A phenylalanine sits at the end of the final strand of a thiamin biosynthesis protein from Campylobacter, just before a valine and a tail of three glycines. This protein, or possibly one domain of it, was the target, and the binder was an antibody Fv. Every structure here, and every gain, loss or tie, was estimated by computation and never measured.

Target: MINISVNSNIVSVKENTNLRYWLEQNGYKMDFIAVEIGGEIVKKQDWDSFLLRDGLSIEIVEFVGGG

Starting binder: VH: QVQLQESGPGLVKPSETLSLTCTVSGGSSVSSRSVWGWIRQPPGKGLEWIGSIFLYVLTFYNPSLKSRVTISVDTSKNQFSLKMNSMTAADTAVYYCARLRLRLDRTTKKARLRYFDYWGQGTLVTVSS VL: QSALTQPPSVSGAPGQRVAISCTGSSANVDIGDNLHWYQQLPRTAPKLLIYGGNKRPSGVPDRFSGSQSGTSASLVITGLQPEDEADYFCQSEIPEHPVLVFGTGTKVTVL

A model of the two together, with the target as the first chain:
């Protein structure tokens, strides 16, 4: 298990968890999010190959509709 | 103060691709946490949102136009662009670029698109053979 | 289609009150802060007039106000002046998706 920060919240995940997999398991709408790790944007095309590591700082902005 | 200026051809032939560029100046960056949008208005008619782009990577499109629209950013020139394929006479309009504001919940990091606060002057694009 | 419908035109004499409705299905009309209004003077770009239902940007006179009743929103102009002759558009966001929609537009004529 490793610890990462997601939107300033500490989350425990298994080592080498794939970013796309983690986003899907946590219910993010893939077409309406932007992901920034360590101050850099991680483009959607790179999510499949990005492995989560201990101590990463992840910022996710999710756009929602009205309502 | 943010300023936006559209540029591109005023005349496009039927079936060809429109390419427009919006240059952003006045201290704002296209790679900032702002949203940048394109809106059009056929002569004598209403406004139609075409699409928008956030943080140079996340695009939102009008579903009726999505199949033929691409919005992109050139950070080196502080510009964002519109490409629209398969132009027809019905696409004749004044095209505007504009800044779209968002509301971000700082706790949940959920965001909503809001309103356009700065507009370019618009550029007429005529589709004619 | 989730259009926001506005009357095509309204008119009034100088000093009068006019109101412009913006109507959609209940799914499209957001009570409170998701409805916005733009003024478009002849041959110019639109300009933000009212945001968040009833808030005025700096420089917009207080004779412009927004209100809502049920599934309809209104832009109200009191003390109508000749320079208010313009096109007016409402704008909101479709629920569930980050998709924007403009109203059909209203021409205000000052008699």
């Amino acid at each position: 298990m490793i610890n990462i920060s997601v939107n300033s919240n500490i989350v425990s995940v298994k080592e080498n968890t794939n970013l796309r997999y983690w986003l899907e398991q946590n219910g993010y709408k893939m077409d309406f999010i932007a992901v920034e790790i360590g101050g850099e944007i991680v483009k959607k095309q790179d999510w499949d190959s990005f492995l989560l590591r201990d101590g990463l700082s992840i910022e996710i902005v999710e756009f929602v509709g009205g309502g | 103060q943010v300023q936006l200026q559209e540029s591109g051809p005023g005349l496009v032939k039927p079936s060809e691709t429109l390419s427009l560029t919006c240059t952003v100046s006045g201290g704002s960056s296209v790679s900032s946490r702002s949203v940048w949008g394109w809106i059009r208005q056929p002569p004598g008619k209403g406004l139609e949102w075409i699409g928008s782009i956030f943080l140079y990577v996340l695009t939102f499109y009008n579903p009726s136009l999505k199949s033929r629209v691409t919005i992109s950013v050139d950070t080196s020139k502080n510009q964002f662009s519109l490409k629209m394929n398969s132009m027809t006479a019905a696409d004749t309009a004044v095209y505007y670029c504009a800044r779209l504001r968002l509301r971000l919940d700082r706790t949940t990091k959920k965001a909503r698109l809001r309103y356009f606060d700065y507009w370019g002057q618009g550029t007429l694009v005529t589709v004619s053979s | 289609q989730s259009a926001l419908t506005q009357p095509p035109s309204v008119s009034g004499a100088p000093g009068q009150r006019v109101a412009i409705s913006c109507t959609g299905s209940s799914a499209n009309v957001d009570i409170g802060d998701n409805l916005h209004w733009y003024q478009q003077l002849p041959r110019t770009a639109p300009k933000l007039l009212i945001y968040g239902g009833n808030k005025r940007p700096s420089g917009v006179p207080d004779r412009f106000s927004g209100s809502q009743s049920g599934t309809s929103a209104s832009l109200v102009i009191t003390g109508l002046q000749p320079e208010d002759e313009a096109d007016y558009f409402c704008q909101s966001e479709i629920p569930e998706h980050p998709v924007l929609v403009f109203g059909t537009g209203t021409k205000v004529t000052v008699l």

Numbering runs sequentially along each chain, with no antibody scheme applied. At the start, heavy CDR2 covered a hydrophobic patch around target Phe63, heavy CDR3 paired backbone to backbone with target Glu62 and Val64, and light CDR3 met the glycine tail.

The first candidate, light p.Glu96Ser, changed a CDR3 residue whose backbone hydrogen-bonded to that of target Gly66. In this binder, the mutation did not appreciably alter predicted binding, and it was set aside. Serine kept the bond, probably because it needs no particular side chain, and light His97 picked up a contact with target Phe32.

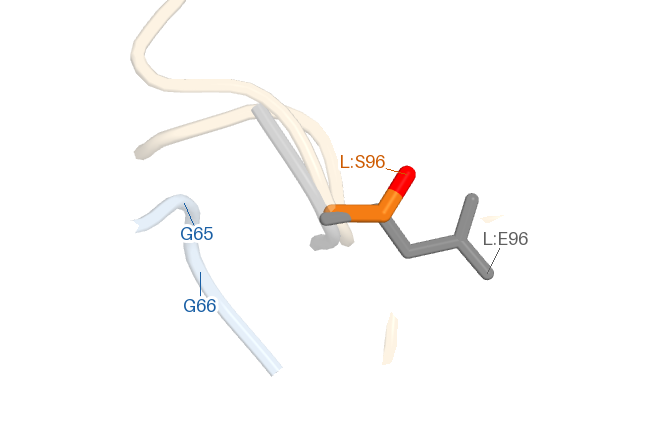
Light p.Glu96Ser beside target Gly65 and Gly66, with the old side chain in gray, the new one in orange and the target in blue. Only one of the repeated predictions is pictured each time, with dashes for its possible hydrogen bonds; the description keeps to bonds found in a majority of the models.

Next came heavy p.Lys109Gly + p.Arg112Glu, both in CDR3. The lysine touched target Asn7, formed a salt bridge with Glu59 and bonded to Glu62 through its backbone, while the arginine lay against target Val64. The binder bearing both outperformed the starting design in the predictions and became the best design so far. Heavy Gly109 kept only the backbone bond, and heavy Glu112 just grazed target Gly65. Elsewhere, heavy Leu104 met target Val61, light Glu93 met target Gly66, and light Glu96 made a backbone hydrogen bond to target Lys29. The loop may have settled more comfortably, though neither mutation can be credited alone.

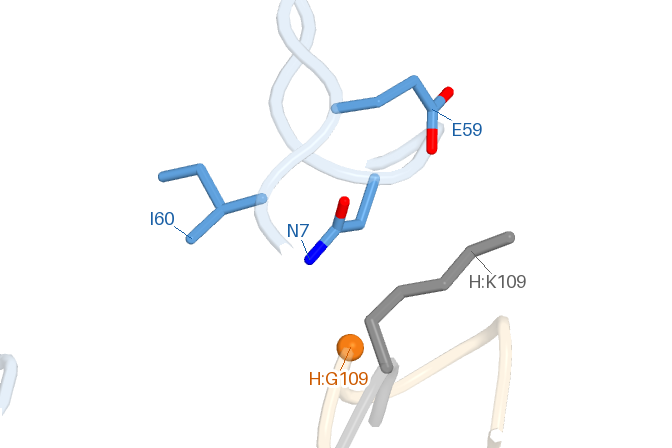
Heavy p.Lys109Gly near target Asn7, Glu59 and Ile60.

On that new background, heavy p.Phe60Leu replaced a CDR2 ring that rested against target Phe32 and Phe63. The variant's modelled grip was tighter than before, so it too was carried forward. Leucine kept both aromatic partners. Light Asp30 reached target Gly67, while light Glu96 lost its bond to target Lys29. A smaller, more flexible hydrophobic side chain may fit these two rings better than a third ring does.

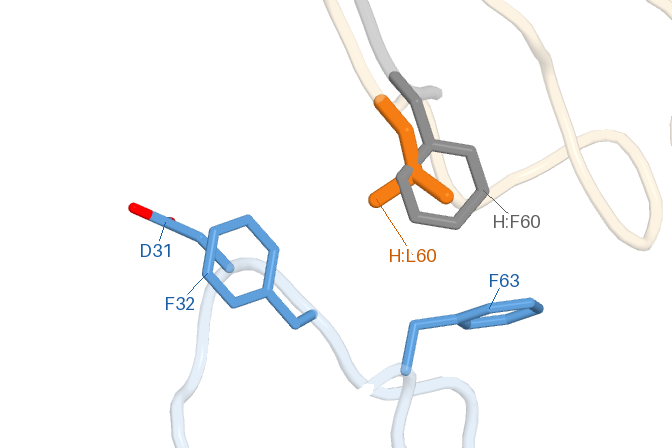
Heavy p.Phe60Leu with target Asp31, Phe32 and Phe63.

Heavy p.Tyr56Asn + p.Ala111Met altered two loops. The tyrosine leaned on target Ile41, and the alanine touched target Phe63 while pairing with the backbone of Glu62 and Val64. The pair was predicted to make a far looser binder than the best design so far, and was dropped. No reliable bound arrangement emerged, so there were no new contacts to read. Methionine may have crowded the paired strands, but the asparagine could also have contributed.

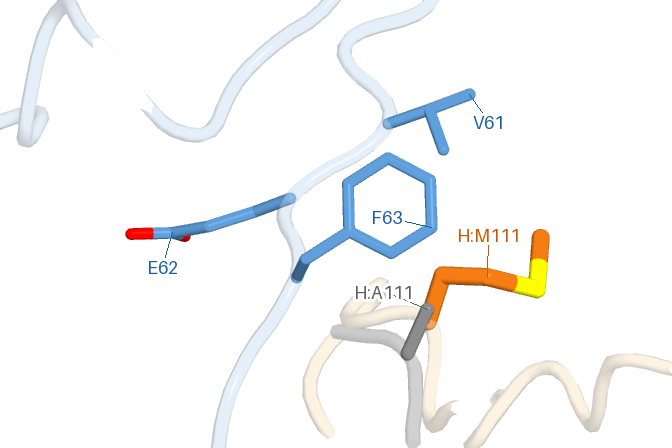
Heavy p.Ala111Met beside target Val61, Glu62 and Phe63.

Another candidate combined heavy p.Leu60Val + p.Thr108Ile. The leucine contacted target Phe32 and Phe63, and the threonine made a backbone hydrogen bond to target Asn7. Computed binding was greatly diminished, and neither mutation was kept. Valine still reached both rings, whereas isoleucine only brushed the asparagine. The shorter valine may have filled its space less well, or the lost bond may have loosened CDR3; this candidate could not separate the two.

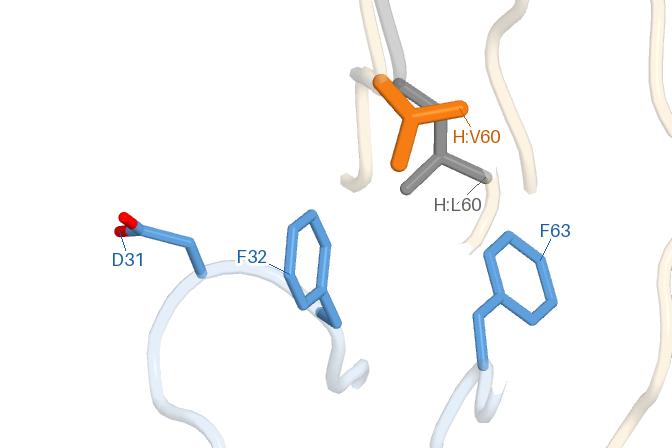
Heavy p.Leu60Val with target Asp31, Phe32 and Phe63.

Heavy p.Ala111Arg changed only the alanine that lay along target Glu62, Phe63 and Val64. In this binder, the mutation sharply reduced predicted binding and was discarded. Again the complex could not be modelled with confidence. Backbone pairing holds two chains close together, so there was probably no room for a long, charged side chain beside the target's ring.

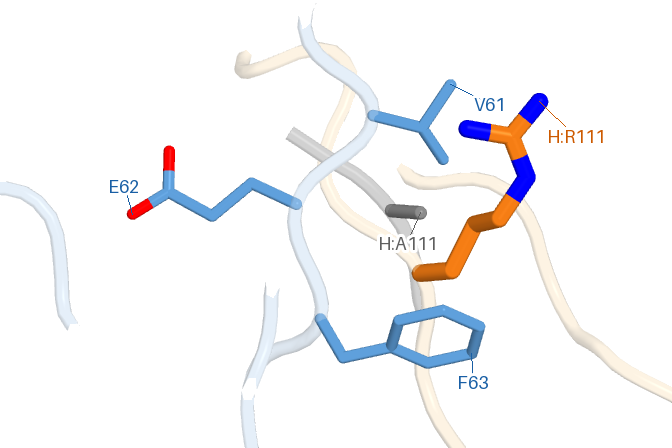
Heavy p.Ala111Arg beside target Val61, Glu62 and Phe63.

Heavy p.Leu55Pro + p.Ala111Gly shrank that same alanine and replaced a CDR2 leucine that touched target Ile41. The binder bearing them was predicted to fall far short of the best design so far, which stayed in place. Proline made no lasting contact, and glycine kept the bond to target Glu62 but lost Val64 and Phe63. CDR2 also rearranged: heavy Phe54 left target Ala34, Val61 and Phe63, while heavy Tyr56 found target Lys43 and Lys44, and heavy Val57 found target Ala34. Proline may have bent one loop, and glycine may have slackened the other.

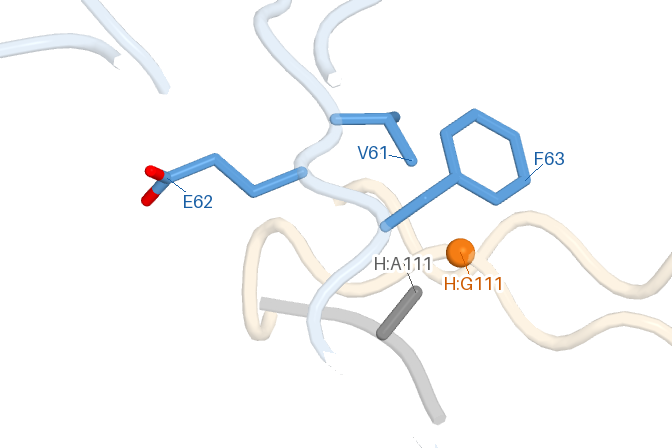
Heavy p.Ala111Gly beside target Val61, Glu62 and Phe63.

Heavy p.Ser32Arg changed a CDR1 serine that had no consistent contact with the target. The variant's expected grip was about as tight as before, and the serine stayed. Arginine found no partner either, which likely explains the tie. Light Asp30 slipped off target Gly67 at no evident cost.

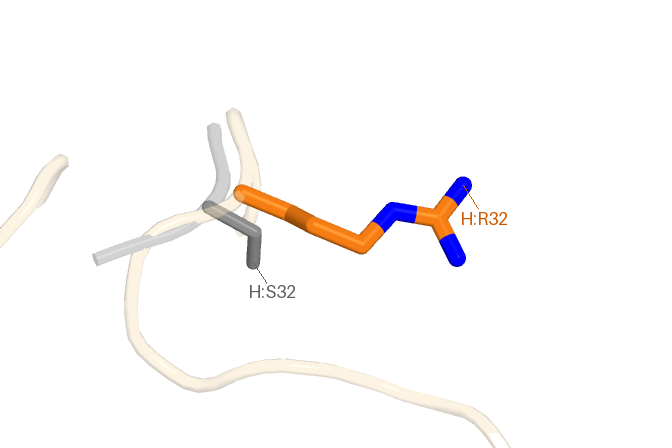
Heavy p.Ser32Arg, with no target residue close enough to be drawn.

Heavy p.Thr107Arg lengthened a CDR3 residue that only skimmed target Asn7 and Asn9. It likely made the binder neither tighter nor looser in the model, and was not adopted. The arginine gained a backbone hydrogen bond to target Asn9, but at the edge of an interface such a bond may do little more than replace one to water.

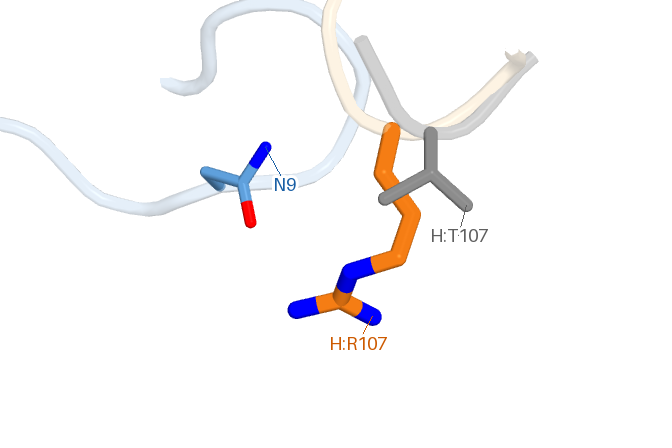
Heavy p.Thr107Arg next to target Asn9.

Heavy p.Leu58Glu + p.Gly109Met came next. The leucine nestled against target Phe32, Ile33 and Phe63, and the glycine bonded to the backbone of target Glu62. Predicted binding was severely weakened, so the pair was rejected. Glutamate held none of the leucine's contacts. Methionine kept the backbone bond and touched target Asn7, while light Glu96 lost its bond to target Gly66. A charge on the hydrophobic patch is a plausible cause, although added bulk at heavy position 109 may have shared the blame.

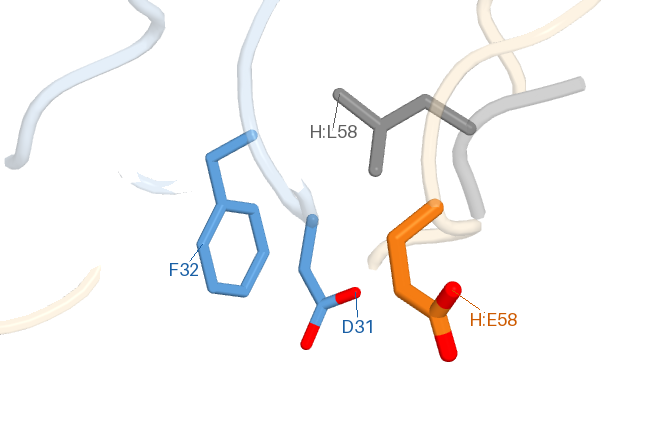
Heavy p.Leu58Glu near target Asp31 and Phe32, with the old binder laid onto the new pose.

Heavy p.Lys110Glu + light p.Glu93Phe involved both chains. The lysine lay against target Val64, and the glutamate touched target Gly65 and Gly66, hydrogen-bonding to the latter's backbone. Together the mutations cut computed binding steeply and were left behind. Heavy Glu110 still touched the valine, but light Phe93 kept only target Gly65, and light Ile94 and Glu96 both lost their backbone bonds to target Gly66. Glycines offer mostly backbone, so a ring unable to hydrogen-bond may have dislodged the tail. The charge reversal near target Glu62 could also have hurt.

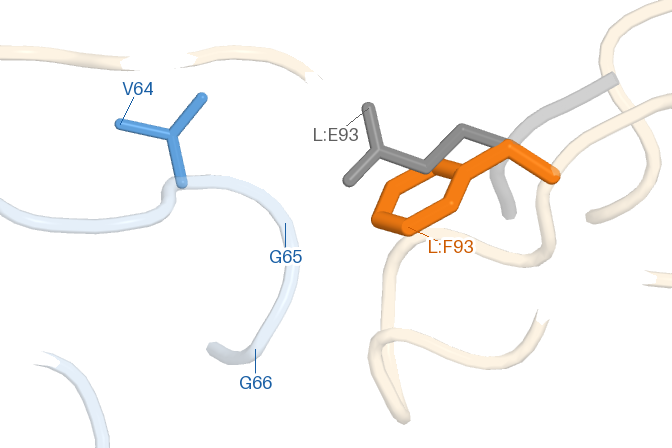
Light p.Glu93Phe with target Val64, Gly65 and Gly66.

Heavy p.Gly109Tyr put a ring where there had been only a backbone bond to target Glu62. The binder bearing it underperformed the best design so far in the predictions, and glycine remained. Tyrosine kept the bond and added contacts with target Asn7 and Glu59, while light Asp30 lost target Gly67. Lysine and methionine had also reached the asparagine, each in a design predicted to be weaker than its glycine counterpart. Those comparisons involved second mutations, but together they suggest that the loop sits better without a large side chain here.

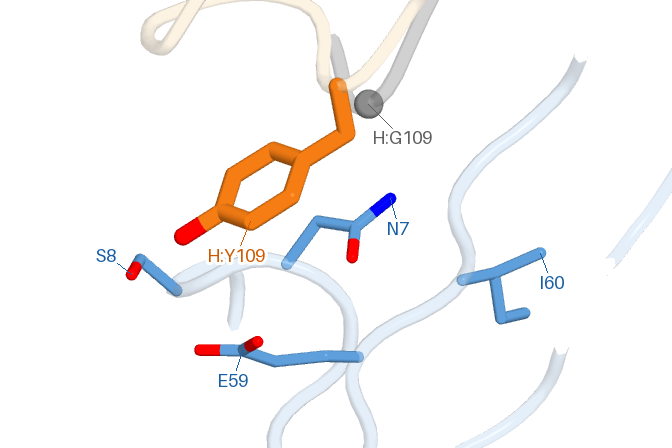
Heavy p.Gly109Tyr near target Asn7, Ser8, Glu59 and Ile60.

Light p.Glu96Ser then returned on the updated background, where the glutamate still paired with the backbone of target Gly66. The variant's modelled grip was again essentially unchanged, and it was not retained. Serine preserved the bond, supporting the idea that this position contributes through its main chain.

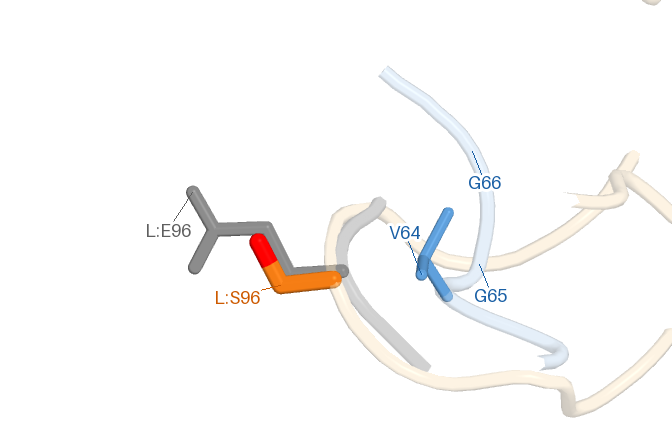
Light p.Glu96Ser beside target Val64, Gly65 and Gly66.

Heavy p.Tyr56Arg replaced the CDR2 ring that leaned on target Ile41. It was predicted to leave the binder about as tight as the best design so far, which stood. Arginine made only glancing contact with the isoleucine, heavy Leu55 lost it altogether, and light Asp30 left target Gly67. The contacts with target Ile41 therefore seem to have contributed little.

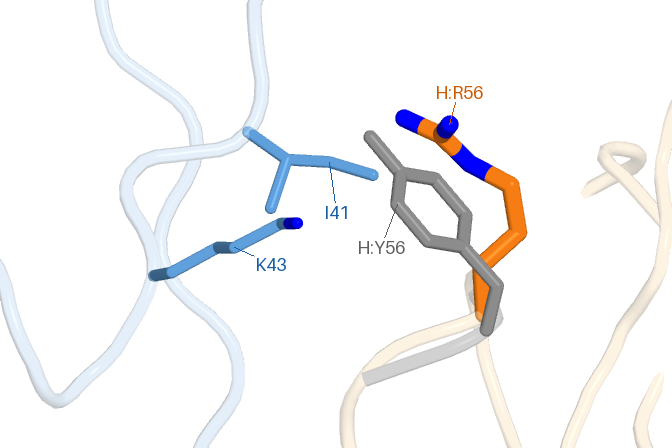
Heavy p.Tyr56Arg near target Ile41 and Lys43.

Heavy p.Leu104Asp + light p.Asp30Asn changed the leucine against target Val61 and the aspartate against target Gly67. Expected binding was diminished, and the pair was not kept. Heavy Asp104 lost the valine, and light Asn30 scarcely reached the glycine. Heavy Lys110 gained a salt bridge with target Glu62, while heavy Arg33 lost its bridge to target Glu36. Since the tail contact had vanished harmlessly before, the lost hydrophobic contact and broken bridge are likelier causes, though neither was isolated.

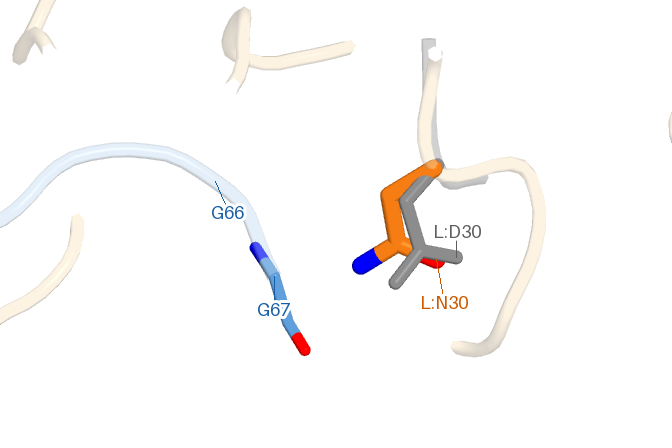
Light p.Asp30Asn beside target Gly66 and Gly67.

The best design overall carried heavy p.Phe60Leu + p.Lys109Gly + p.Arg112Glu, with the light chain unchanged. It was predicted to bind far better than the starting design, through a confidently modelled interface.

Final binder: VH: QVQLQESGPGLVKPSETLSLTCTVSGGSSVSSRSVWGWIRQPPGKGLEWIGSIFLYVLTLYNPSLKSRVTISVDTSKNQFSLKMNSMTAADTAVYYCARLRLRLDRTTGKAELRYFDYWGQGTLVTVSS VL: QSALTQPPSVSGAPGQRVAISCTGSSANVDIGDNLHWYQQLPRTAPKLLIYGGNKRPSGVPDRFSGSQSGTSASLVITGLQPEDEADYFCQSEIPEHPVLVFGTGTKVTVL

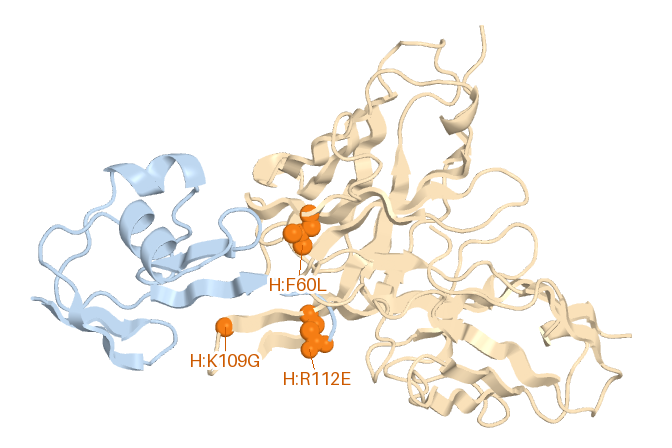
The final complex, with the target in pale blue, the binder in pale orange and the side chains that differ from the start as orange spheres.

For this target, the predictions favor hydrophobic cover over Phe63 and its neighbors Phe32 and Val61. Heavy Phe54, Leu58, Leu60, Leu102, Leu104 and Leu113 supplied it, along with light Pro98, and leucine beat phenylalanine at heavy position 60. They also favor a closely paired strand along target Glu62 to Val64, with glycine at heavy position 109 and alanine at 111. The glycine tail appears to want hydrogen-bond partners, such as light Glu93 and the backbone of light Ile94 and Glu96, and the bridge from heavy Arg33 to target Glu36 seems worth keeping. Heavy positions 32, 56 and 107 tolerated arginine, and light position 96 tolerated serine.

The clearest thing to avoid is bulk at heavy positions 109 and 111. Paired mutations also warn, less firmly, against acids at heavy positions 58, 104 and 110, proline at heavy position 55 and a ring at light position 93. In these models, extra contacts at the rim mattered less than a snug fit along the strand and over the aromatic patch.